A tyrosine near the start of a target helix stands out at this site, offering both an aromatic ring to pack against and a hydroxyl for hydrogen bonding. It belongs to the antirepressor protein C-terminal domain-containing protein from Alkanindiges, here paired with a 63-residue helical minibinder. All structures and binding effects below are computed, and none has been measured.

Target sequence, possibly a single domain: MSSLPNGDYYRQLTLFQQEKQALIDRSICLTEAAKYFGIAPKAFIQQLHGLKLIYKPAKHWLGYQDKLNAGLLVQRPVEFTHSNGETGFRSQVLITPKGMRWLHRYLMPSMA

Starting binder: DEEEEDKRLRKSALKLAKTVVMAIKEGSKKERKELKKMLKQLMAMYSKKFVKYLIKFIKELLQ

The predicted pose of the binder on its target:
């Protein structure tokens, strides 16, 4: 039995969060990825947008649902405080090691 | 395929939703307070589609 009916459900959630955090810790932001490929950050971001990895619905770039599900991207929670004092979290999109391997296959134009 | 991926997503979201609901029901006052913040953090980590299913299932399970 993977979990008990009266088990420590809060602890299960913290372990799950830790697994997600480990992936986040191995992932890099868009600017660092651009540097890795030798592409100017603005041009790199436009390439990711054209490949349907990211989109900007408001102020921040986010990952498309299918690309997050595929493990190419991960989103890091970033804490902020609402004007009424309440704590909120926005998402910062990062590229996973799997995502970097995937991009290496498609962004090799920097070598041409 | 995409339909099989969506089924796995819904199944995973439902499993997490059940765990969250049980943590709410069985948690101490302190744990429930901390869970609120943790849930917001977790939601920021997941796809919008996953979060949409997660919220739907939590609401249904709490009714």
């Amino acid at each position: 039995m993977s979990s008990l009916p009266n088990g420590d459900y809060y602890r299960q959630l913290t372990l799950f969060q830790q697994e997600k955090q480990a992936l986040i810790d191995r992932s890099i932001c868009l600017t660092e990825a651009a540097k890795y490929f030798g592409i100017a950050p603005k041009a790199f971001i436009q390439q990711l947008h054209g490949l349907k990895l990211i989109y900007k619905p408001a102020k921040h770039w986010l990952g498309y649902q299918d690309k997050l599900n595929a493990g190419l991207l991960v989103q890091r929670p970033v804490e902020f405080t609402h004007s009424n004092g309440e704590t909120g979290f926005r998402s910062q999109v990062l590229i996973t090691p799997k995502g970097m391997r995937w991009l290496h296959r498609y962004l090799m134009p920097s070598m041409a | 395929d995409e339909e099989e991926e969506d089924k796995r997503l819904r199944k995973s979201a439902l499993k997490l939703a059940k765990t969250v609901v049980m943590a709410i029901k069985e948690g101490s006052k302190k744990e429930r307070k901390e869970l609120k913040k943790m849930l917001k953090q977790l939601m920021a980590m997941y796809s919008k589609k996953f979060v949409k299913y997660l919220i739907k299932f939590i609401k249904e399970l709490l009714q």

That tyrosine is target Y10, on a helix that also presents Y9, L13, F16 and Q17. Binder helices 1 and 2 cover this surface, and helix 2 also reaches the target strands at Q75, P77, F89 and S91. Each round makes replacements in the reference, the best binder so far, and is compared with it.

## Round 1: M38→E, S47→W, K48→R

Together, M38→E, S47→W and K48→R bring a large predicted loss. In the reference, M38 on helix 2 lies against target Y10, L13, T14 and Q17, loop residue S47 meets target Q65, and K48 on helix 3 has no stable partner. The variant cannot be placed reliably. A charge on the partly hydrophobic patch is a plausible cause, though it is not isolated.

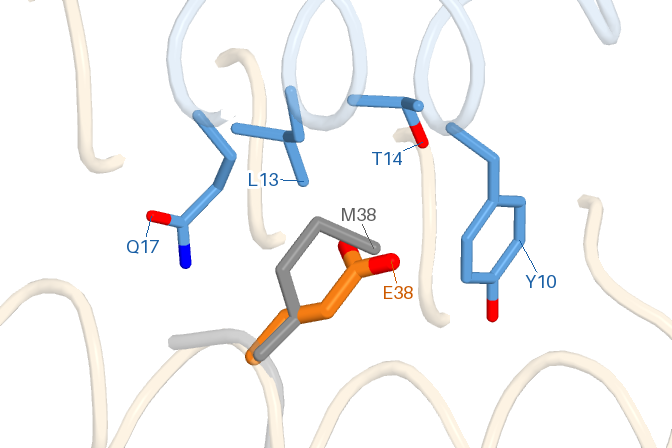
Binder M38→E beside target Y10, L13, T14 and Q17, with the old side chain gray, the new one orange and target residues blue. Each close-up shows one of several predicted models, with close polar atoms joined by dashes; only those that persist from model to model count as bonds in the text.

## Round 2: L16→M, E34→M, Y46→P

Computed binding goes down sharply with L16→M, E34→M and Y46→P. The binder adopts a different pose. On helix 1, L16 only grazes target L13, whereas M16 lies against L13, T14 and Q17. Position 34 on helix 2 trades its hydrogen bond to target Y10 for packing against F16, and loop position 46 leaves target F16 for a backbone hydrogen bond to N6. The new contacts apparently do not compensate for the old arrangement.

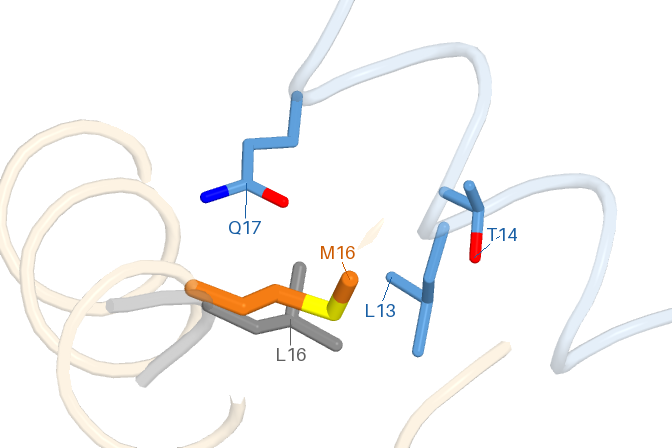
Binder L16→M near target L13, T14 and Q17, with the old binder overlaid on the new pose.

## Round 3: L16→M

With L16→M alone, the modelled interface improves. Where leucine brushes target L13, methionine rests against F16, probably because its longer, flexible chain can reach the ring. Binder L9, T19 and L42 gain contacts with target Q65, Q12 and L13, respectively. The gain comes despite lost hydrogen bonds to target Y10 and Q17, and binder Y46 leaving target F16. This variant becomes the reference.

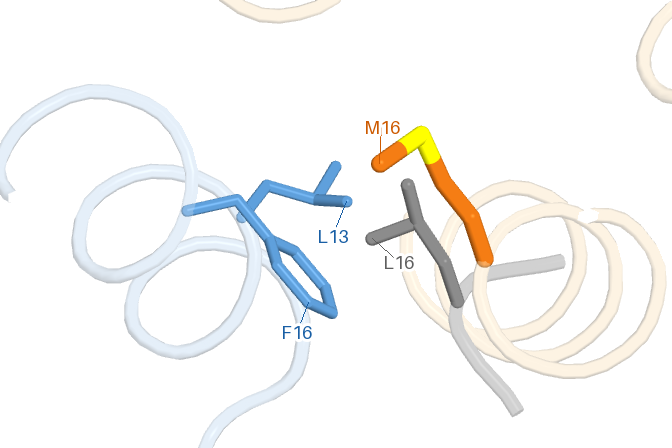
Binder L16→M with target L13 and F16.

## Round 4: K49→N

K49→N, on helix 3, gives a predicted loss. The lysine has no persistent contact in the current reference, while asparagine forms a hydrogen bond to target Q65. The contacts do not explain the decline, and K49 stays.

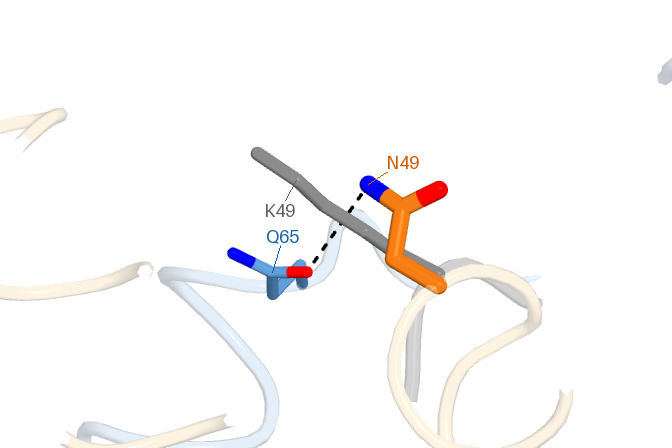
Binder K49→N with target Q65.

## Round 5: M45→Y

Computed binding is essentially unchanged by M45→Y at the end of helix 2. Tyrosine keeps methionine's contacts with target Q17, K20 and P77, reaches I24 and hydrogen-bonds to Q21. However, binder K40 and A44 lose their hydrogen bonds to target T87 and Q75, which may cancel the benefit. The reference retains M45.

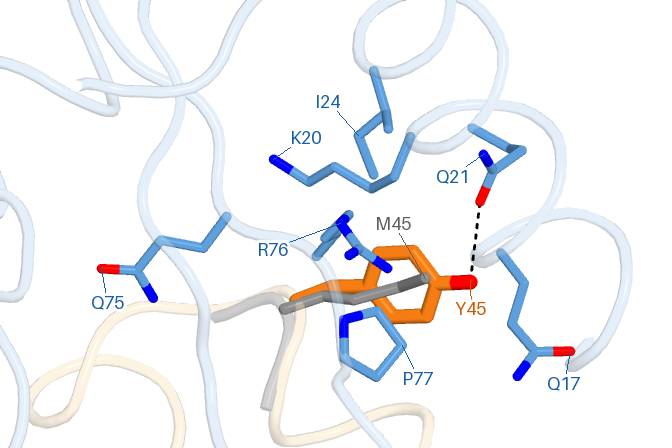
Binder M45→Y among target Q17, K20, Q21, I24 and P77.

## Round 6: A23→Y, M38→V, A44→N

The modelled interface deteriorates badly under A23→Y, M38→V and A44→N. No dependable pose emerges. In the reference, A23 on helix 1 touches target Y9, and A44 on helix 2 sits against target P77 while its backbone bonds to Q75 and S91. Larger residues may crowd these close approaches, and valine may be too short to replace methionine against target Y10, T14 and Q17.

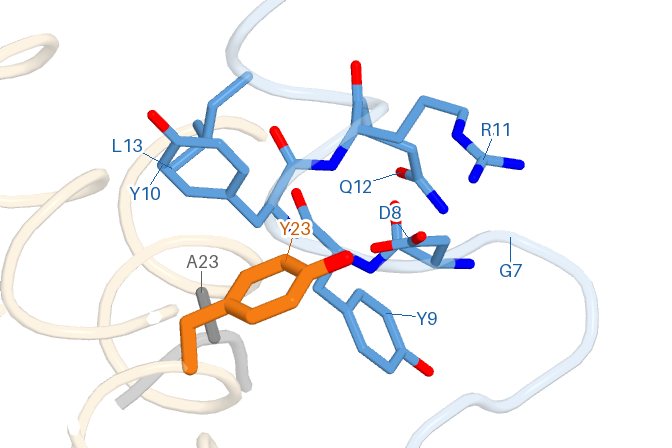
Binder A23→Y overlaid on the earlier pose, near target Y9, Y10 and L13.

## Round 7: A44→N, M45→T, Y46→T

A large predicted loss follows A44→N, M45→T and Y46→T, where helix 2 runs into the loop. The original segment packs against target Q17, K20 and P77 and makes backbone hydrogen bonds to Q75 and S91. The variant's placement is uncertain. Shortening two large side chains while enlarging the alanine could disturb both packing and backbone alignment.

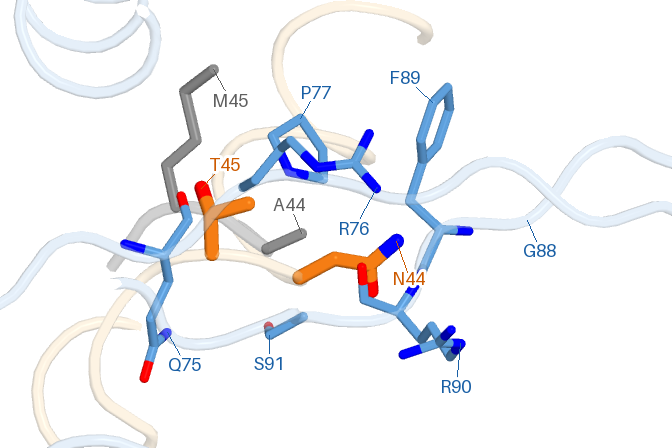
Binder M45→T and A44→N overlaid on the earlier pose, near target Q75, P77, F89 and S91.

## Round 8: M38→S, L42→E, Y46→T

M38→S, L42→E and Y46→T send computed binding far down. In the reference, M38 and L42 on helix 2 together cover target Y10, L13, T14, F16 and Q17, and binder Y46 leans on target K20. The variant finds no convincing fit, plausibly because small polar or charged residues strip away this hydrophobic cover.

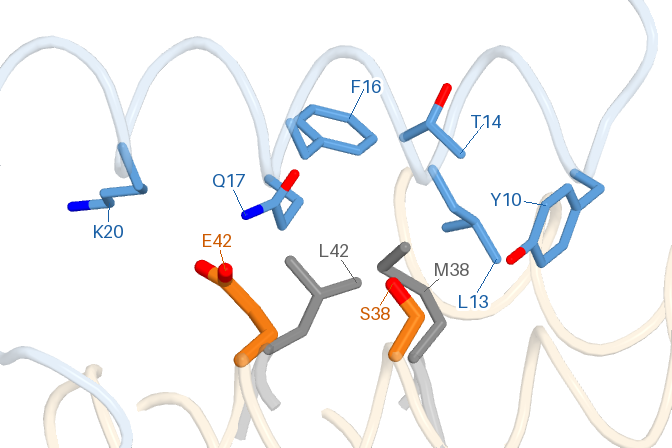
Binder M38→S and L42→E overlaid on the earlier pose, facing target Y10, L13, F16 and Q17.

## Round 9: E5→Q, T19→S, Q41→I

The prediction holds about level for E5→Q, T19→S and Q41→I. On helix 1, position 5 stays marginal, while S19 gives up target Y9, keeps L13 and hydrogen-bonds to Q12. On helix 2, I41 adds target P77 to the existing F89 contact, and elsewhere binder K15 picks up target F16. These exchanges yield no clear advantage and are not carried forward.

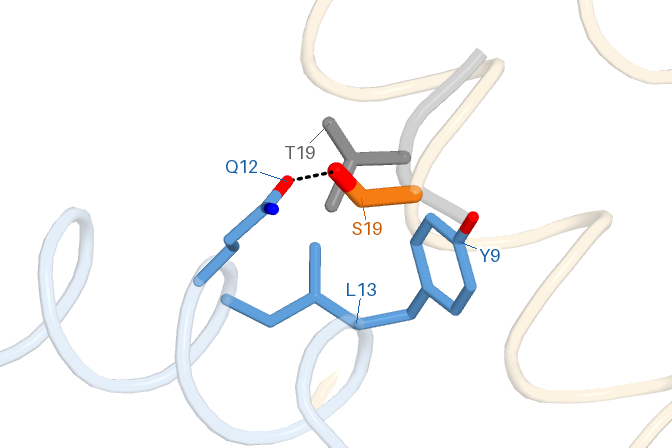
Binder T19→S with target Y9, Q12 and L13.

## Round 10: T19→N, M38→L, K48→R

T19→N, M38→L and K48→R produce a predicted gain. L38 keeps methionine's contacts with target Y10, T14 and Q17 and adds L13, suggesting that leucine fits this patch well. R48 extends from target L62 to P57 as well, while N19 holds target Q12 and L13 but releases Y9. Target Y10 now meets binder A23 and E31 in place of L35. No single replacement can take the credit, and all three enter the reference.

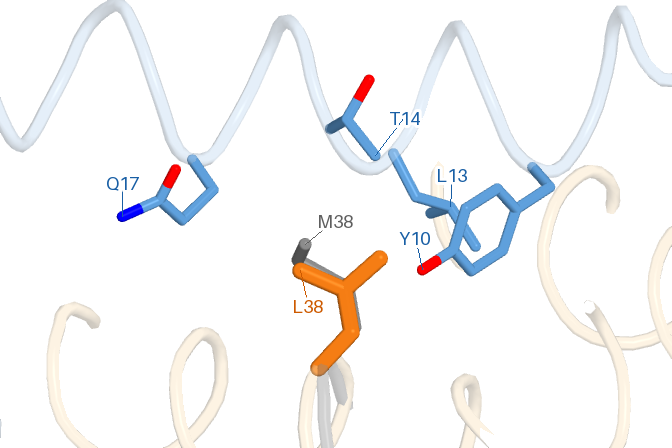
Binder M38→L with target Y10, L13, T14 and Q17.

## Round 11: R48→Y

Computed binding goes down with R48→Y at the start of helix 3. Arginine lies along target P57 and L62, whereas tyrosine loses both and only skims Y55. A rigid ring seems less able than a flexible chain to follow this target loop.

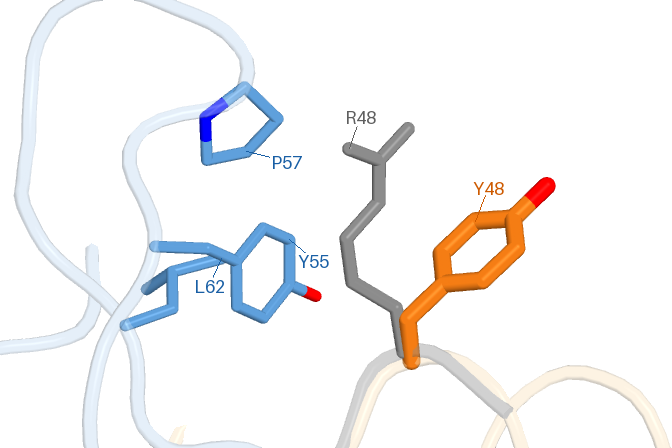
Binder R48→Y with target Y55, P57 and L62.

## Round 12: L35→H

The single replacement L35→H, on helix 2, causes a large predicted loss. Leucine makes only glancing contact with target Y10 and L13, yet the histidine variant has no reliable pose. Direct contacts explain little here. Leucine may support the packing of the binder's own helices, a job that a polar ring would do poorly.

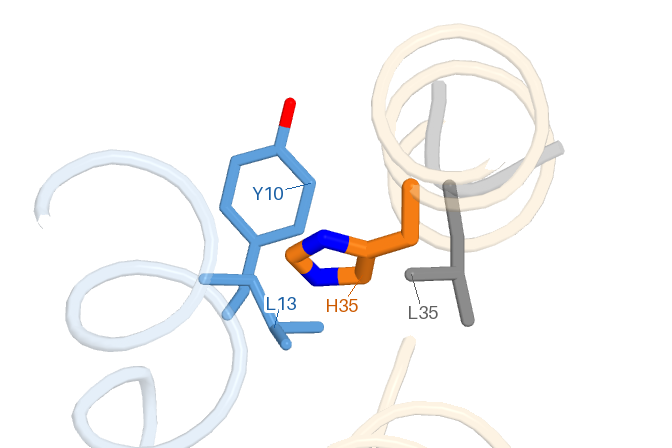
Binder L35→H overlaid on the earlier pose, beside target Y10 and L13.

## Round 13: M16→T, E31→L, E34→L

With M16→T, E31→L and E34→L, the modelled interface deteriorates severely. In the reference, M16 reaches target F16, and on helix 2, E31 rests against target Y10 while E34 brushes it. The variant cannot be positioned with confidence. Threonine is probably too short to reach the phenylalanine, although exchanging two charges for leucines may also contribute.

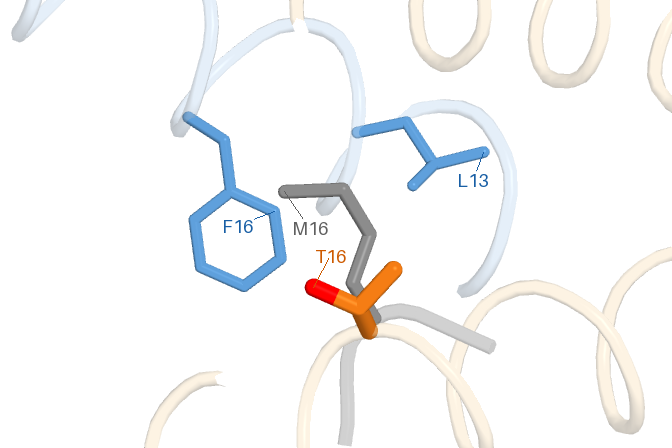
Binder M16→T overlaid on the earlier pose, beside target L13 and F16.

## Round 14: L38→F

L38→F registers a predicted loss. Phenylalanine retains target L13, T14 and Q17 but loses Y10. Binder A23 and E31 also part from that tyrosine, and A23 leaves target Y9. New contacts elsewhere, with target P5, Y9 and P77, do not make up the difference. The bulkier ring likely disrupts the close fit around target Y10.

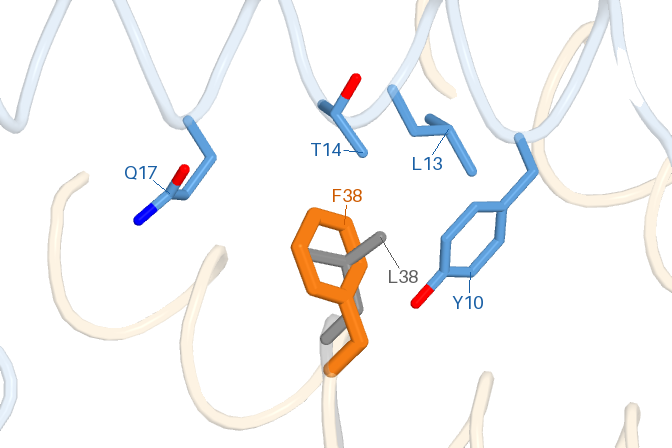
Binder L38→F with target Y10, L13, T14 and Q17.

## Round 15: L9→M, E26→K, R48→E

After L9→M, E26→K and R48→E, computed binding goes down. On helix 1, position 9 still meets target Q65, and position 26 loses faint contacts with target P5, N6 and Y9. E48 keeps target P57 and L62 and adds a hydrogen bond to Y55, while binder E5 gains one to target N69. The two charge reversals may matter, but the contacts offer no clear cause.

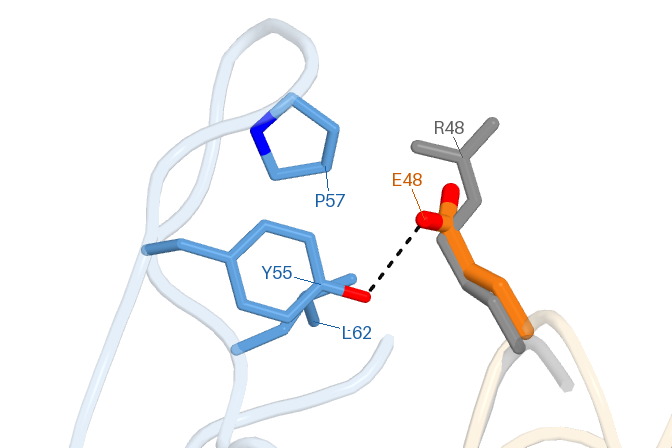
Binder R48→E with target Y55, P57 and L62.

## Round 16: E5→I, L9→I, L39→V

The modelled interface deteriorates with E5→I, L9→I and L39→V. Position 5 remains peripheral, I9 keeps target Q65, and position 39 on helix 2 has no lasting target contact either way. Target Y10 loses binder A23 and E31 and regains L35. All three new residues are β-branched and less suited to helices, so the effect may be indirect.

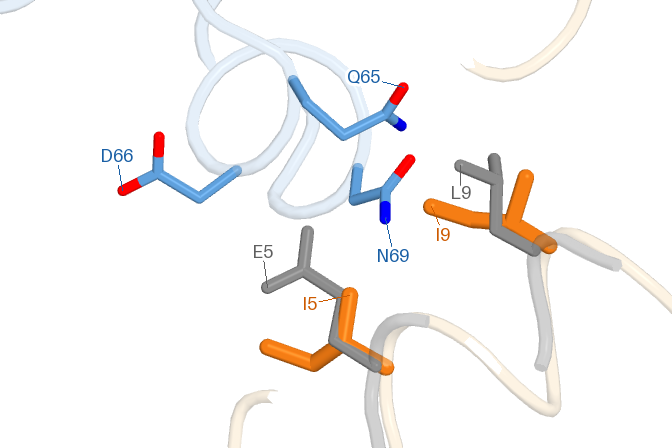
Binder L9→I and E5→I with target Q65, D66 and N69.

## Round 17: E31→R, K37→Y, S47→A

E31→R, K37→Y and S47→A amount to a predicted loss. R31 still touches target Y10, now joined by binder L35. On helix 2, Y37 keeps target F89 and adds T87 and a hydrogen bond to E79. Against this, A47 lacks serine's hydrogen bond to target Q65, and binder N19 and L38 lose target Q12 and T14, respectively. These losses may outweigh the additions, and the reference stands.

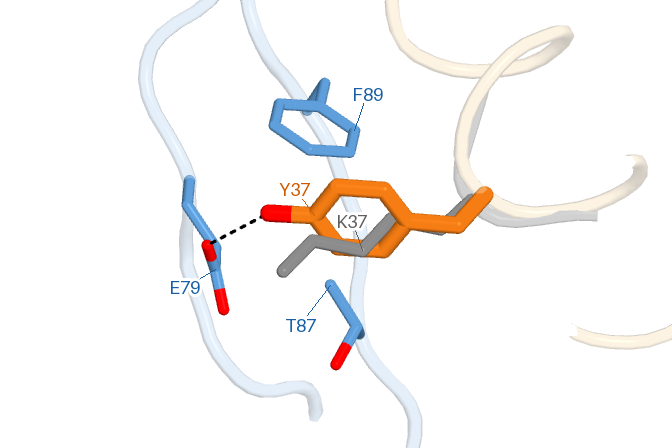
Binder K37→Y with target E79, T87 and F89.

## What the target wants

The best design comes from round 10 and carries L16→M, T19→N, M38→L and K48→R. It shows a large predicted gain over the start, with a confidently modelled interface.

Final binder: DEEEEDKRLRKSALKMAKNVVMAIKEGSKKERKELKKLLKQLMAMYSRKFVKYLIKFIKELLQ

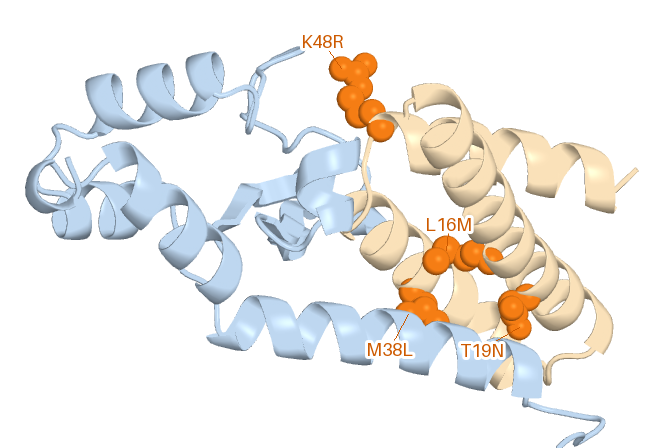
The final complex, with the target pale blue, the binder pale orange and side chains that differ from the start as orange spheres.

The predictions favor well-fitted aliphatic cover of the target helix from Y9 to Q17. Binder position 16 does best with methionine reaching target F16, the only gain traced to one replacement. At binder position 38, leucine or methionine fits and phenylalanine does worse than leucine. Glutamate, valine and serine there appear only in combinations with large predicted losses. Binder A23 and L42 complete this face, and L35 is worth keeping despite its slight contact.

Along the target strands, the favored design rests binder K37, K40 and Q41 on target F89 and keeps A44 small, with its backbone bonded to target Q75 and S91. Binder position 45 accepts methionine or tyrosine. Beyond it, S47 hydrogen-bonds to target Q65, and flexible arginine at binder position 48 suits target P57 and L62 better than tyrosine does.

The predictions argue against polar residues in the hydrophobic face and against changes that loosen the packing around target Y10. An extra hydrogen bond at the rim is not enough by itself to raise computed binding.